Mutating a minibinder against BolA

The target is the BolA protein from Pseudomonadota.

Target sequence: MTVIDEIRDRLAVLNPLSIEIEDDSALHAGHAGAKGGGGHYRMTMVSDAFIGKNTVARHRLIYGALGELMRTRIHALAIRALTAEEANTQPTRKEL

Starting binder sequence: MPKRKMSEDEFDRELERAFERAKRRGPPTRARAERIYRLFRPYAPPGDPFSPMFVYSLMKALQ

Here is the predicted structure of the unmutated complex.
């Protein structure tokens, strides 16, 4: 099971509408970090769990769910945490 | 139980303000994240996942 698969499994508790994860390790490849099994990931996650929460609170939810992965498998994680409304970059919906 | 000086909402707001100031100094770095982490660590809620990596991730998200 890949690290990306484990991230998705852990984050399931937040009921994500979508999770997009990219392995960014090639952009940060000095290869020293890769020996530890840790990688660099970039993630965009959409969930209703983020409604009413600022960026700090959203990161808190994600880091809490990931738990030990942040210490063992993930060397760096760049997070975009969005609500469904925010992910839909459209302005207000057409009312007409 | 010791009294807390800072609510979670207040902690979050102050942390975001620190990120805004750091943003004007330059790009996110681990060293900058470590400095902010040390400044705010005494005020973090108990059991919070507040860590140097947590701070660094936030700095990049708020760039």
């Amino acid at each position: 099971m890949t690290v990306i698969d484990e991230i998705r499994d852990r984050l399931a508790v937040l009921n994500p509408l979508s999770i997009e994860i990219e392995d960014d390790s090639a952009l940060h490849a000095g290869h020293a970090g890769a020996k530890g099994g840790g990688g660099h990931y970039r993630m965009t996650m959409v969930s209703d769990a983020f409604i009413g929460k600022n960026t700090v609170a959203r990161h808190r939810l994600i880091y809490g769910a990931l738990g030990e992965l942040m210490r063992t498998r993930i060397h760096a994680l760049a997070i975009r945490a969005l609500t469904a409304e925010e992910a839909n970059t459209q302005p207000t919906r057409k009312e007409l | 139980m010791p009294k807390r000086k800072m609510s979670e909402d207040e902690f979050d707001r102050e942390l975001e303000r620190a990120f805004e100031r750091a943003k004007r100094r330059g790009p996110p770095t681990r060293a900058r994240a470590e400095r902010i982490y040390r400044l705010f660590r005494p005020y973090a809620p108990p059991g919070d996942p507040f860590s140097p990596m947590f701070v660094y991730s936030l700095m990049k998200a708020l760039q």

Nothing here rests on measurements; all structures and effects on binding are predicted.

1. The binder receives Asp48Tyr+Leu58Ile. In the starting design, loop residue Asp48 forms a salt bridge with target Arg60, and Leu58 in helix 3 lies against target Thr55, Val56 and His59. The pair is predicted to be strongly favorable for binding, and the variant becomes the incumbent, the design on which further mutations are made. Tyr48 now rests against Arg60, while Ile58 keeps Val56 and His59. Elsewhere, binder Asp12 reaches target Ala57, binder Phe19 takes over from Glu16 against Val56, and binder Ser57 trades its hydrogen bonds to target His59 and the Leu77 backbone for one to target Tyr63. An aromatic ring may suit the arginine better than another acid, but neither mutation is tested alone.

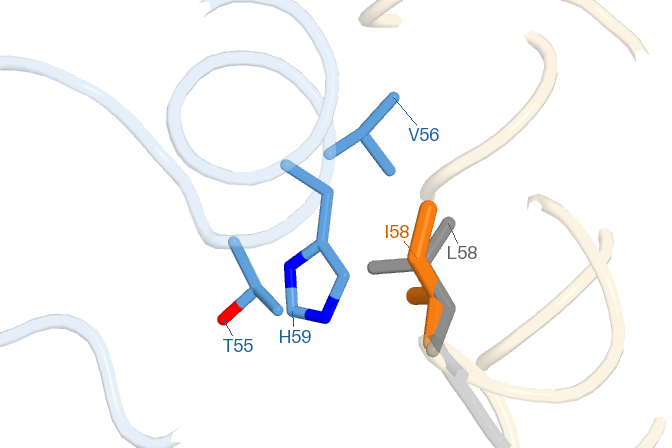
Binder mutation Leu58Ile, with the old side chain in gray, the new one in orange, and target Thr55, Val56 and His59 in blue. Each close-up shows one of several predicted models, with close polar atoms joined by dashes; the text goes by what most predictions agree on, which may be fewer bonds.

2. Glu8Ser+Asp12Leu replaces two helix 1 acids that form salt bridges with target Arg60; Asp12 also touches target Val56 and Ala57. In the prediction, this variant looks like a much worse binder than the incumbent. It has no reliable placement on the target, so its contacts cannot be read. The likely cost is the loss of negative charge around Arg60, which neither serine nor leucine can supply.

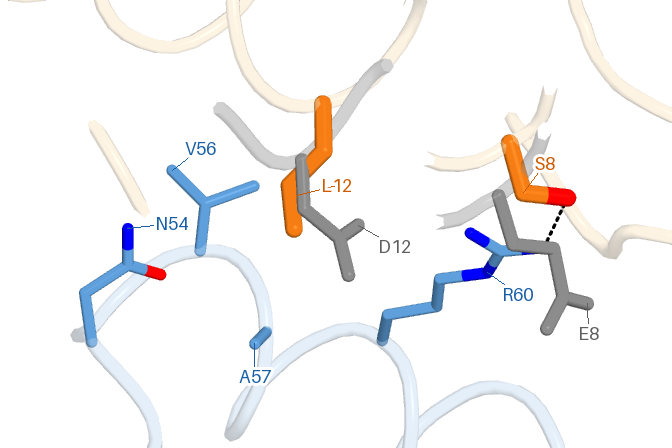
Asp12Leu and Glu8Ser beside target Asn54, Val56, Ala57 and Arg60.

3. Pro49Arg+Met53Val+Leu62Asn alters the loop and helix 3. Pro49 sits against target Arg60 and Tyr63, and Leu62 against target Thr55. Met53 contacts target Tyr63, Met70 and His75, and its backbone hydrogen-bonds to Tyr63. The predicted change in binding is a large decrease, and no dependable complex emerges. Plausible causes include a positive charge next to Arg60, a branched valine poorly suited to a helix, and the loss of nonpolar cover for Thr55.

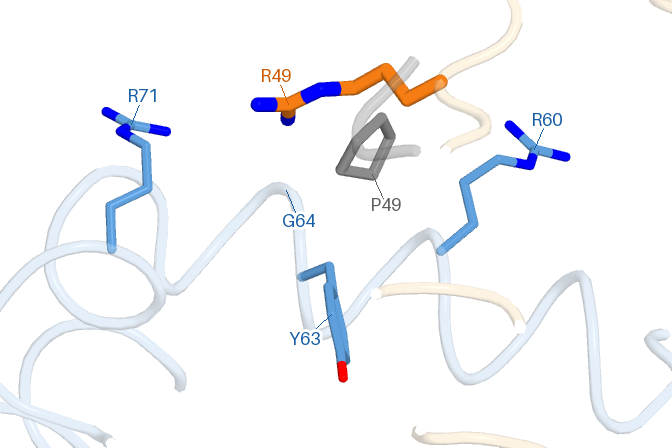
Pro49Arg with target Arg60, Tyr63, Gly64 and Arg71.

4. Glu16Leu+Phe19Leu+Ile58Val centers on target Val56. Glu16 touches and hydrogen-bonds to target Asn54, Phe19 leans on Val56, and Ile58 meets Val56 and target His59. As a result of these mutations, predicted affinity is gained, and this variant becomes the incumbent. Leu16 lies across Asn54 and Val56, Leu19 only grazes Val56, and Val58 adds target Thr55 to its neighbors. Binder Met53 picks up target Ala76, while binder Ser57 regains its hydrogen bond to His59 and settles against target Tyr63. Smaller side chains at 19 and 58 may let the helices seat more closely while Leu16 covers Val56, though the credit belongs to the set.

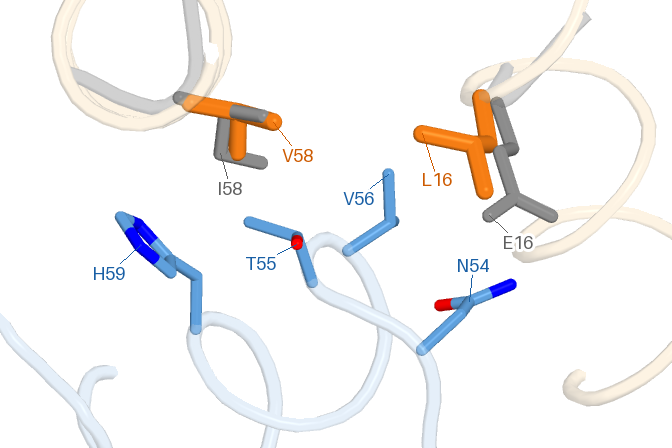
Ile58Val and Glu16Leu around target Asn54, Thr55, Val56 and His59.

5. Glu8Trp+Phe54Asp changes a salt-bridge partner of target Arg60 and the helix 3 phenylalanine that nestles among target Val56, His59, Arg60 and Tyr63. The combination is computed to be strongly unfavorable for binding, and the bound arrangement is uncertain. Aspartate at 54 would put a small charged group where a broad nonpolar ring sits, which probably costs more than any attraction to Arg60 repays. Losing the Glu8 salt bridge may add to that.

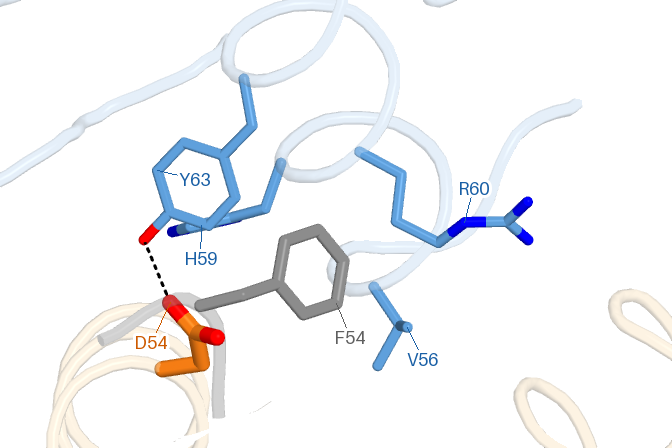
Phe54Asp among target Val56, His59, Arg60 and Tyr63.

6. Tyr48Lys+Val58Lys puts lysines where Tyr48 rests on target Arg60 and Val58 meets target Thr55, Val56 and His59. As modelled, the variant looks like a far worse binder than the incumbent, with no well-defined position on the target. Lys48 would probably repel Arg60, and Lys58 would have to shed water from its charged tip to occupy a site that suits a compact nonpolar residue.

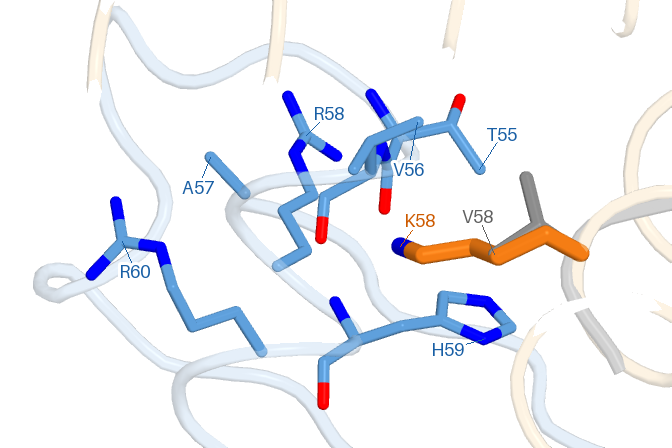
Val58Lys, overlaid on the incumbent's pose, with target Thr55, Val56, Ala57, Arg58, His59 and Arg60.

7. Glu8Asp+Arg13Pro+Leu15Asp falls entirely in helix 1, where Glu8 pairs with target Arg60, Arg13 just brushes target Asn54, and Leu15 presses on target Val56. The expected change in binding is a steep decrease. There is no trustworthy complex to inspect, but proline lacks the backbone NH that a helix needs, and Asp15 would bring a charge against a valine. Either could outweigh the modest shortening of the acid at 8.

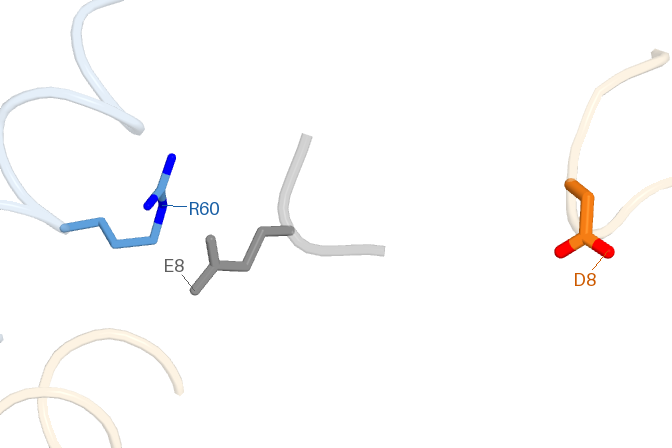
Glu8Asp, overlaid on the incumbent's pose, next to target Arg60.

8. Tyr48Leu+Met53Asp replaces the ring on target Arg60 and the methionine that spans target Tyr63, Met70, Ile74 and Ala76. With these mutations, a great deal of predicted affinity is lost. Leu48 still touches Arg60, but Asp53 keeps only the backbone hydrogen bond to Tyr63. Binder Glu8 no longer packs against Arg60, and Tyr63 loses its contact with binder Pro49 and its hydrogen bond with binder Ser57. A short acid beside a nonpolar patch may be costly, as may the missing ring at 48; the two effects cannot be separated.

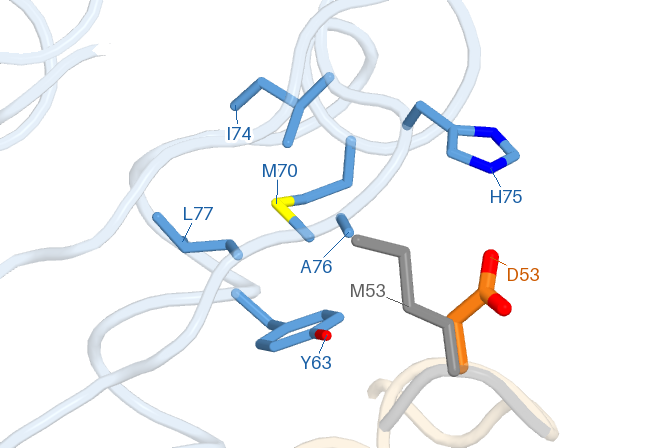
Met53Asp with target Tyr63, Met70, Ile74, His75, Ala76 and Leu77.

9. In Tyr48Phe+Ser51Phe+Ala61Leu, the tyrosine on target Arg60 loses its hydroxyl and two small residues grow. Ser51 only skims target Tyr63, and Ala61 scarcely reaches target Thr55, His59 and Ile79. The set is predicted to be highly unfavorable for binding. Phe51 finds target Arg71, Leu61 remains marginal, and binder Asp12 adds a backbone hydrogen bond to target Asn54. Binder Met53, however, loses its hydrogen bond to Tyr63 and its packing against Tyr63 and target Ala76. The added bulk may be displacing that part of helix 3.

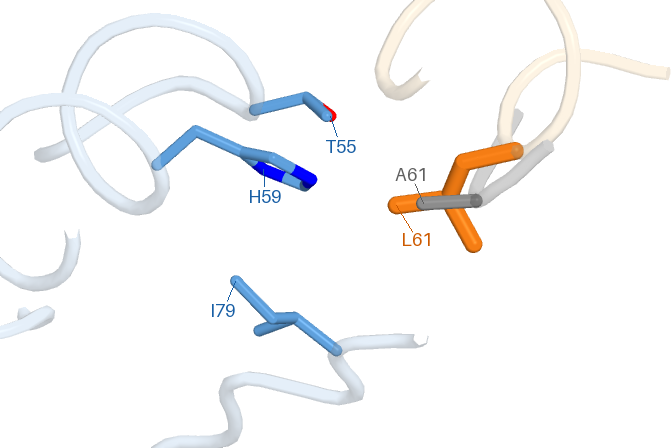
Ala61Leu near target Thr55, His59 and Ile79.

10. Glu8Gln+Asp12Val+Ser57Leu exchanges both acids that pair with target Arg60, along with the serine that hydrogen-bonds to target His59 and Tyr63. The computed variant looks like a much weaker binder than the incumbent, and where it would sit is unclear. As in variant 2, both acids are neutralized, which again suggests that their charge matters. Leucine at 57 also cannot make the serine's side-chain hydrogen bonds.

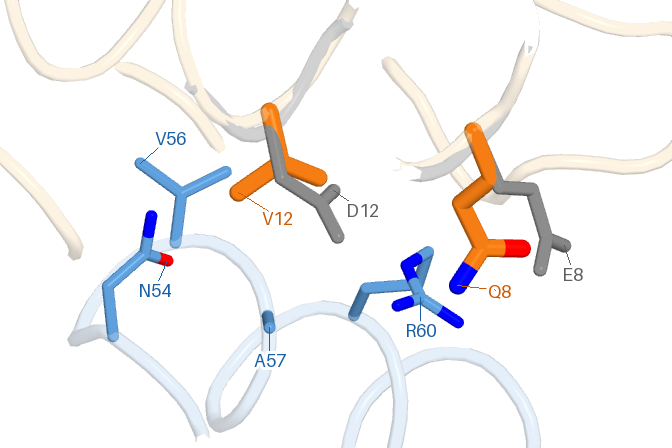
Asp12Val and Glu8Gln, overlaid on the incumbent's pose, with target Asn54, Val56, Ala57 and Arg60.

11. Arg30Met+Met53Glu changes a helix 2 residue with no lasting target contact and the methionine lying on target Tyr63, Met70, Ile74 and Ala76. The predicted change in binding is essentially none, so the incumbent stays. Glu53 retains the backbone hydrogen bond to Tyr63 without the methionine's packing, and Met30 makes no regular contact. Binder Ser57 loses its hydrogen bond to Tyr63, while binder Asp12 gains a backbone one to target Asn54. Unless Met30 compensates, the methionine's packing seems dispensable. The drop in variant 8 may therefore owe more to Leu48 or to aspartate's shorter reach.

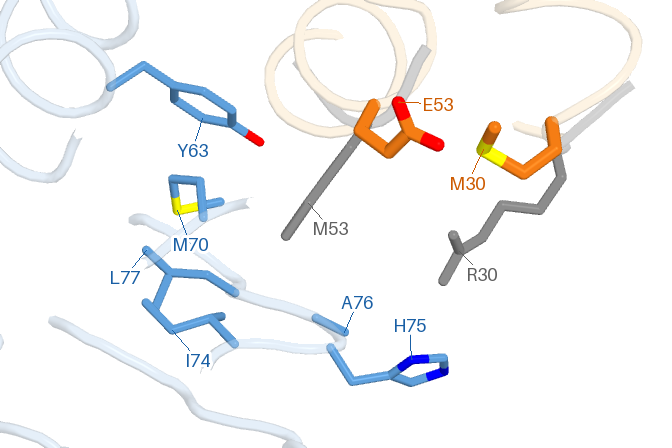
Met53Glu and Arg30Met, drawn with target Tyr63, Met70, Ile74, His75, Ala76 and Leu77.

12. Leu16Ile+Phe54Ile introduces isoleucines where Leu16 covers target Asn54 and Val56, and Phe54 contacts target Val56, His59, Arg60 and Tyr63. As a result, modelled affinity falls sharply. Ile16 keeps the same partners, whereas Ile54 no longer reaches Val56 or His59. Binder Asp12 shifts from target Ala57 toward Asn54, and packing is lost between binder Glu8 and Arg60 and between binder Pro49 and Tyr63. Position 54 is the likelier cause, suggesting that it needs the breadth of a ring as well as hydrophobicity.

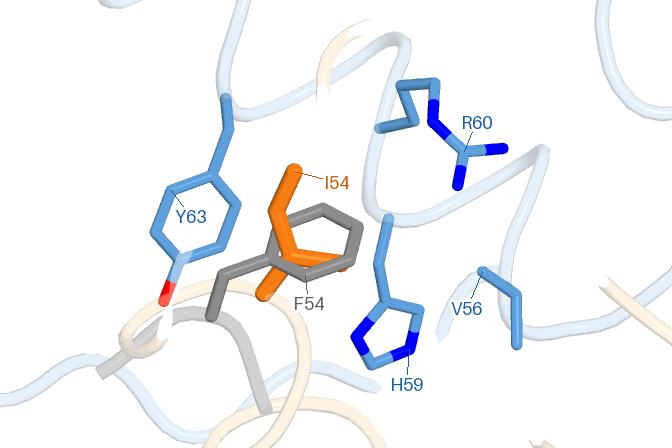
Phe54Ile with target Val56, His59, Arg60 and Tyr63.

13. Leu15Val+Phe54Ile+Ser57Tyr involves the leucine on target Val56, the same central phenylalanine, and the serine bonded to target His59 and Tyr63. Together they are expected to be very unfavorable for binding. Val15 still meets Val56, Ile54 again holds only target Arg60 and Tyr63, and Tyr57 lies against target Ala76 without the serine's hydrogen bonds. Binder Tyr48 gains a hydrogen bond to Arg60, but binder Glu8 loses its salt bridge and packing there, and binder Pro49 leaves Tyr63. Ile54 may explain much of this, so the cost of Tyr57 itself is uncertain.

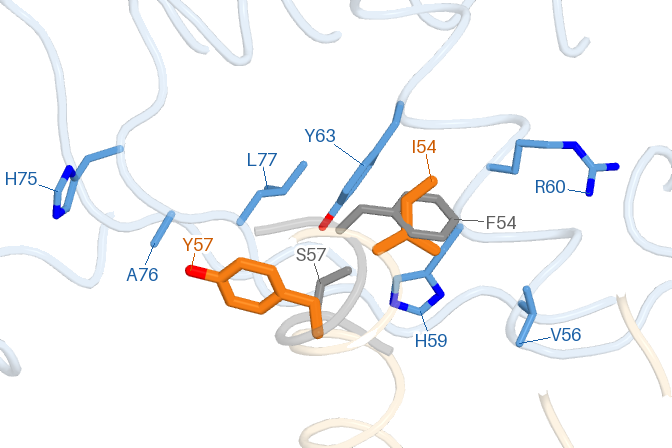
Ser57Tyr and Phe54Ile with target Val56, His59, Arg60, Tyr63, His75, Ala76 and Leu77.

14. Phe54Thr+Val58Tyr changes neighboring turns of helix 3. Both old residues touch target Val56 and His59, with Phe54 extending to target Arg60 and Tyr63, and Val58 to target Thr55. This looks like a far poorer binder than the incumbent in the prediction, which yields no convincing bound arrangement. A ring at 58 apparently cannot stand in for the one at 54: threonine probably leaves a gap, while tyrosine may crowd the valine's site.

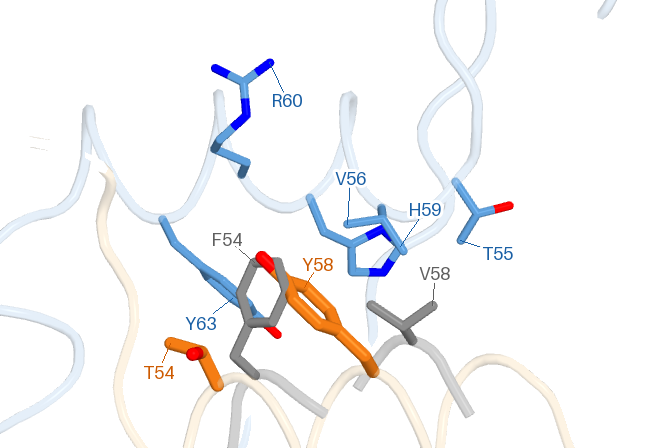
Val58Tyr and Phe54Thr beside target Thr55, Val56, His59, Arg60 and Tyr63.

15. Pro49Tyr+Met53Tyr places tyrosines where Pro49 meets target Arg60 and Tyr63, and Met53 meets target Tyr63, Met70, Ile74 and Ala76. The computed change in binding is a large decrease. Tyr49 touches only Tyr63. Tyr53 keeps Ala76 and hydrogen-bonds to the backbone of target Leu77, but its own backbone bond to Tyr63 is gone. Binder Asp12 adds a backbone hydrogen bond to target Asn54. The bond from position 53 to Tyr63 survives in neutral variant 11 and disappears here and in variant 9, so it may matter, although variant 8 shows that keeping it is not enough.

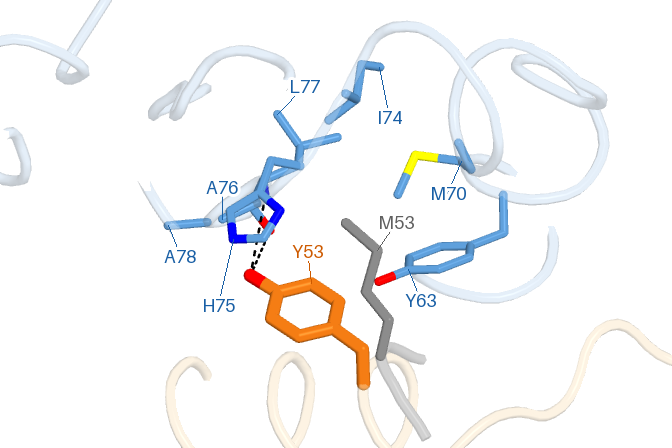
Met53Tyr with target Tyr63, Met70, Ile74, His75, Ala76, Leu77 and Ala78.

16. Leu15Tyr+Pro49Trp substitutes aromatics for the leucine against target Val56 and the proline against target Arg60 and Tyr63. Predicted affinity drops greatly as a result, and the binder cannot be placed with confidence. The larger rings may not fit, and removing proline may also loosen the loop leading into helix 3.

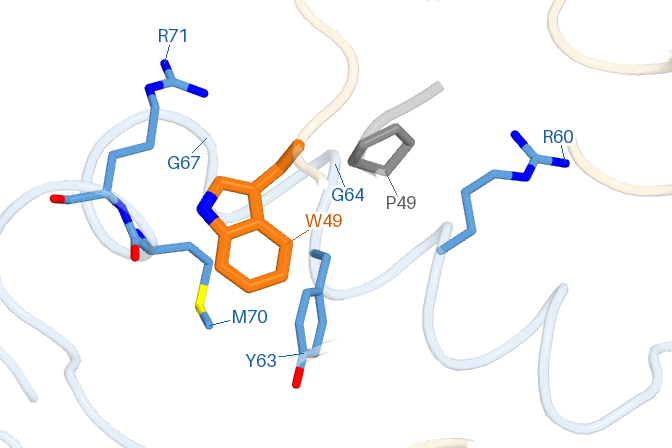
Pro49Trp with target Arg60, Tyr63, Gly64, Gly67, Met70 and Arg71.

17. Asp12Trp+Leu16Ile+Ala61Asn spans helices 1 and 3. Asp12 pairs with target Arg60 and touches target Val56 and Ala57, Leu16 covers target Asn54 and Val56, and Ala61 is just within reach of target Thr55, His59 and Ile79. The combination is modelled as strongly unfavorable for binding, with no reliable complex. Trp12 is the main suspect, since it removes a salt bridge and adds much bulk, but the other mutations may contribute.

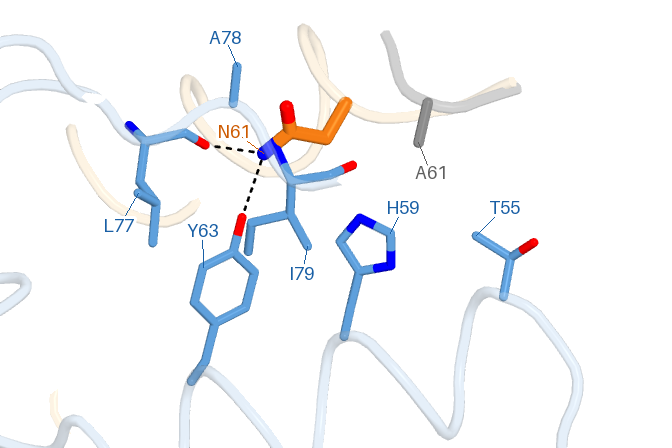
Ala61Asn near target Thr55, His59, Tyr63, Leu77, Ala78 and Ile79.

18. Phe40Leu+Tyr48Asp+Pro49Glu changes a helix 2 residue without persistent target contact and two loop residues on target Arg60, of which Pro49 also touches target Tyr63. The variant looks like a worse binder than the incumbent, though the predicted loss is milder than for the other mutations of Pro49. Glu49 lies against target Arg60, Tyr63 and Gly64, while neither Asp48 nor Leu40 holds a steady contact. Neither new acid forms a salt bridge, so the tyrosine's packing seems to be given up for little return.

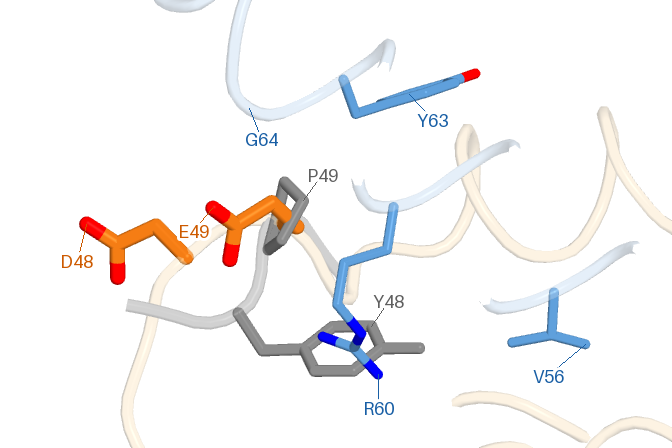
Pro49Glu and Tyr48Asp with target Val56, Arg60, Tyr63 and Gly64.

The best design overall is variant 4, which carries Glu16Leu+Phe19Leu+Asp48Tyr+Leu58Val relative to the start. It is predicted to bind far better than the starting design, and its interface is modelled with confidence.

Final binder sequence: MPKRKMSEDEFDRELLRALERAKRRGPPTRARAERIYRLFRPYAPPGYPFSPMFVYSVMKALQ

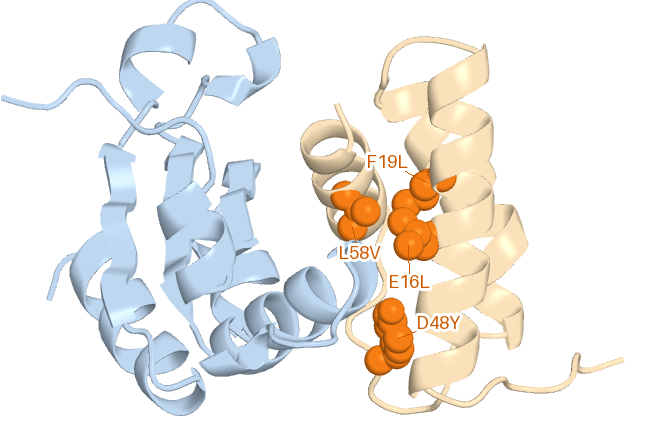
The whole final complex, with the target in pale blue, the binder in pale orange, and side chains that differ from the start as orange spheres.

Because every variant combines mutations, the preferences of single positions are inferences. The predictions favor a binder that surrounds target Arg60 with both charge and packing: acids at binder positions 8 and 12, with Tyr48 and Pro49 alongside. They favor phenylalanine at binder position 54, spanning target Val56, His59, Arg60 and Tyr63. Around target Asn54, Thr55 and Val56, they prefer moderately sized aliphatic side chains, supplied by binder Leu15, Leu16, Val58 and Leu62.

Near target Tyr63, the favored arrangement has a small hydrogen-bonding serine at binder position 57, which also reaches target His59, and a backbone hydrogen bond from binder position 53. Methionine there covers target Met70, Ile74 and Ala76, though glutamate appears tolerated. The predictions argue against neutralizing the acids at 8 and 12, bringing positive charge near Arg60, removing the ring at 54, placing charges at 15 or 58, or putting proline within helix 1. Large aromatics at binder positions 15, 49, 51, 53, 57 and 58 also occur only in variants predicted to bind much more weakly, even where they make new contacts.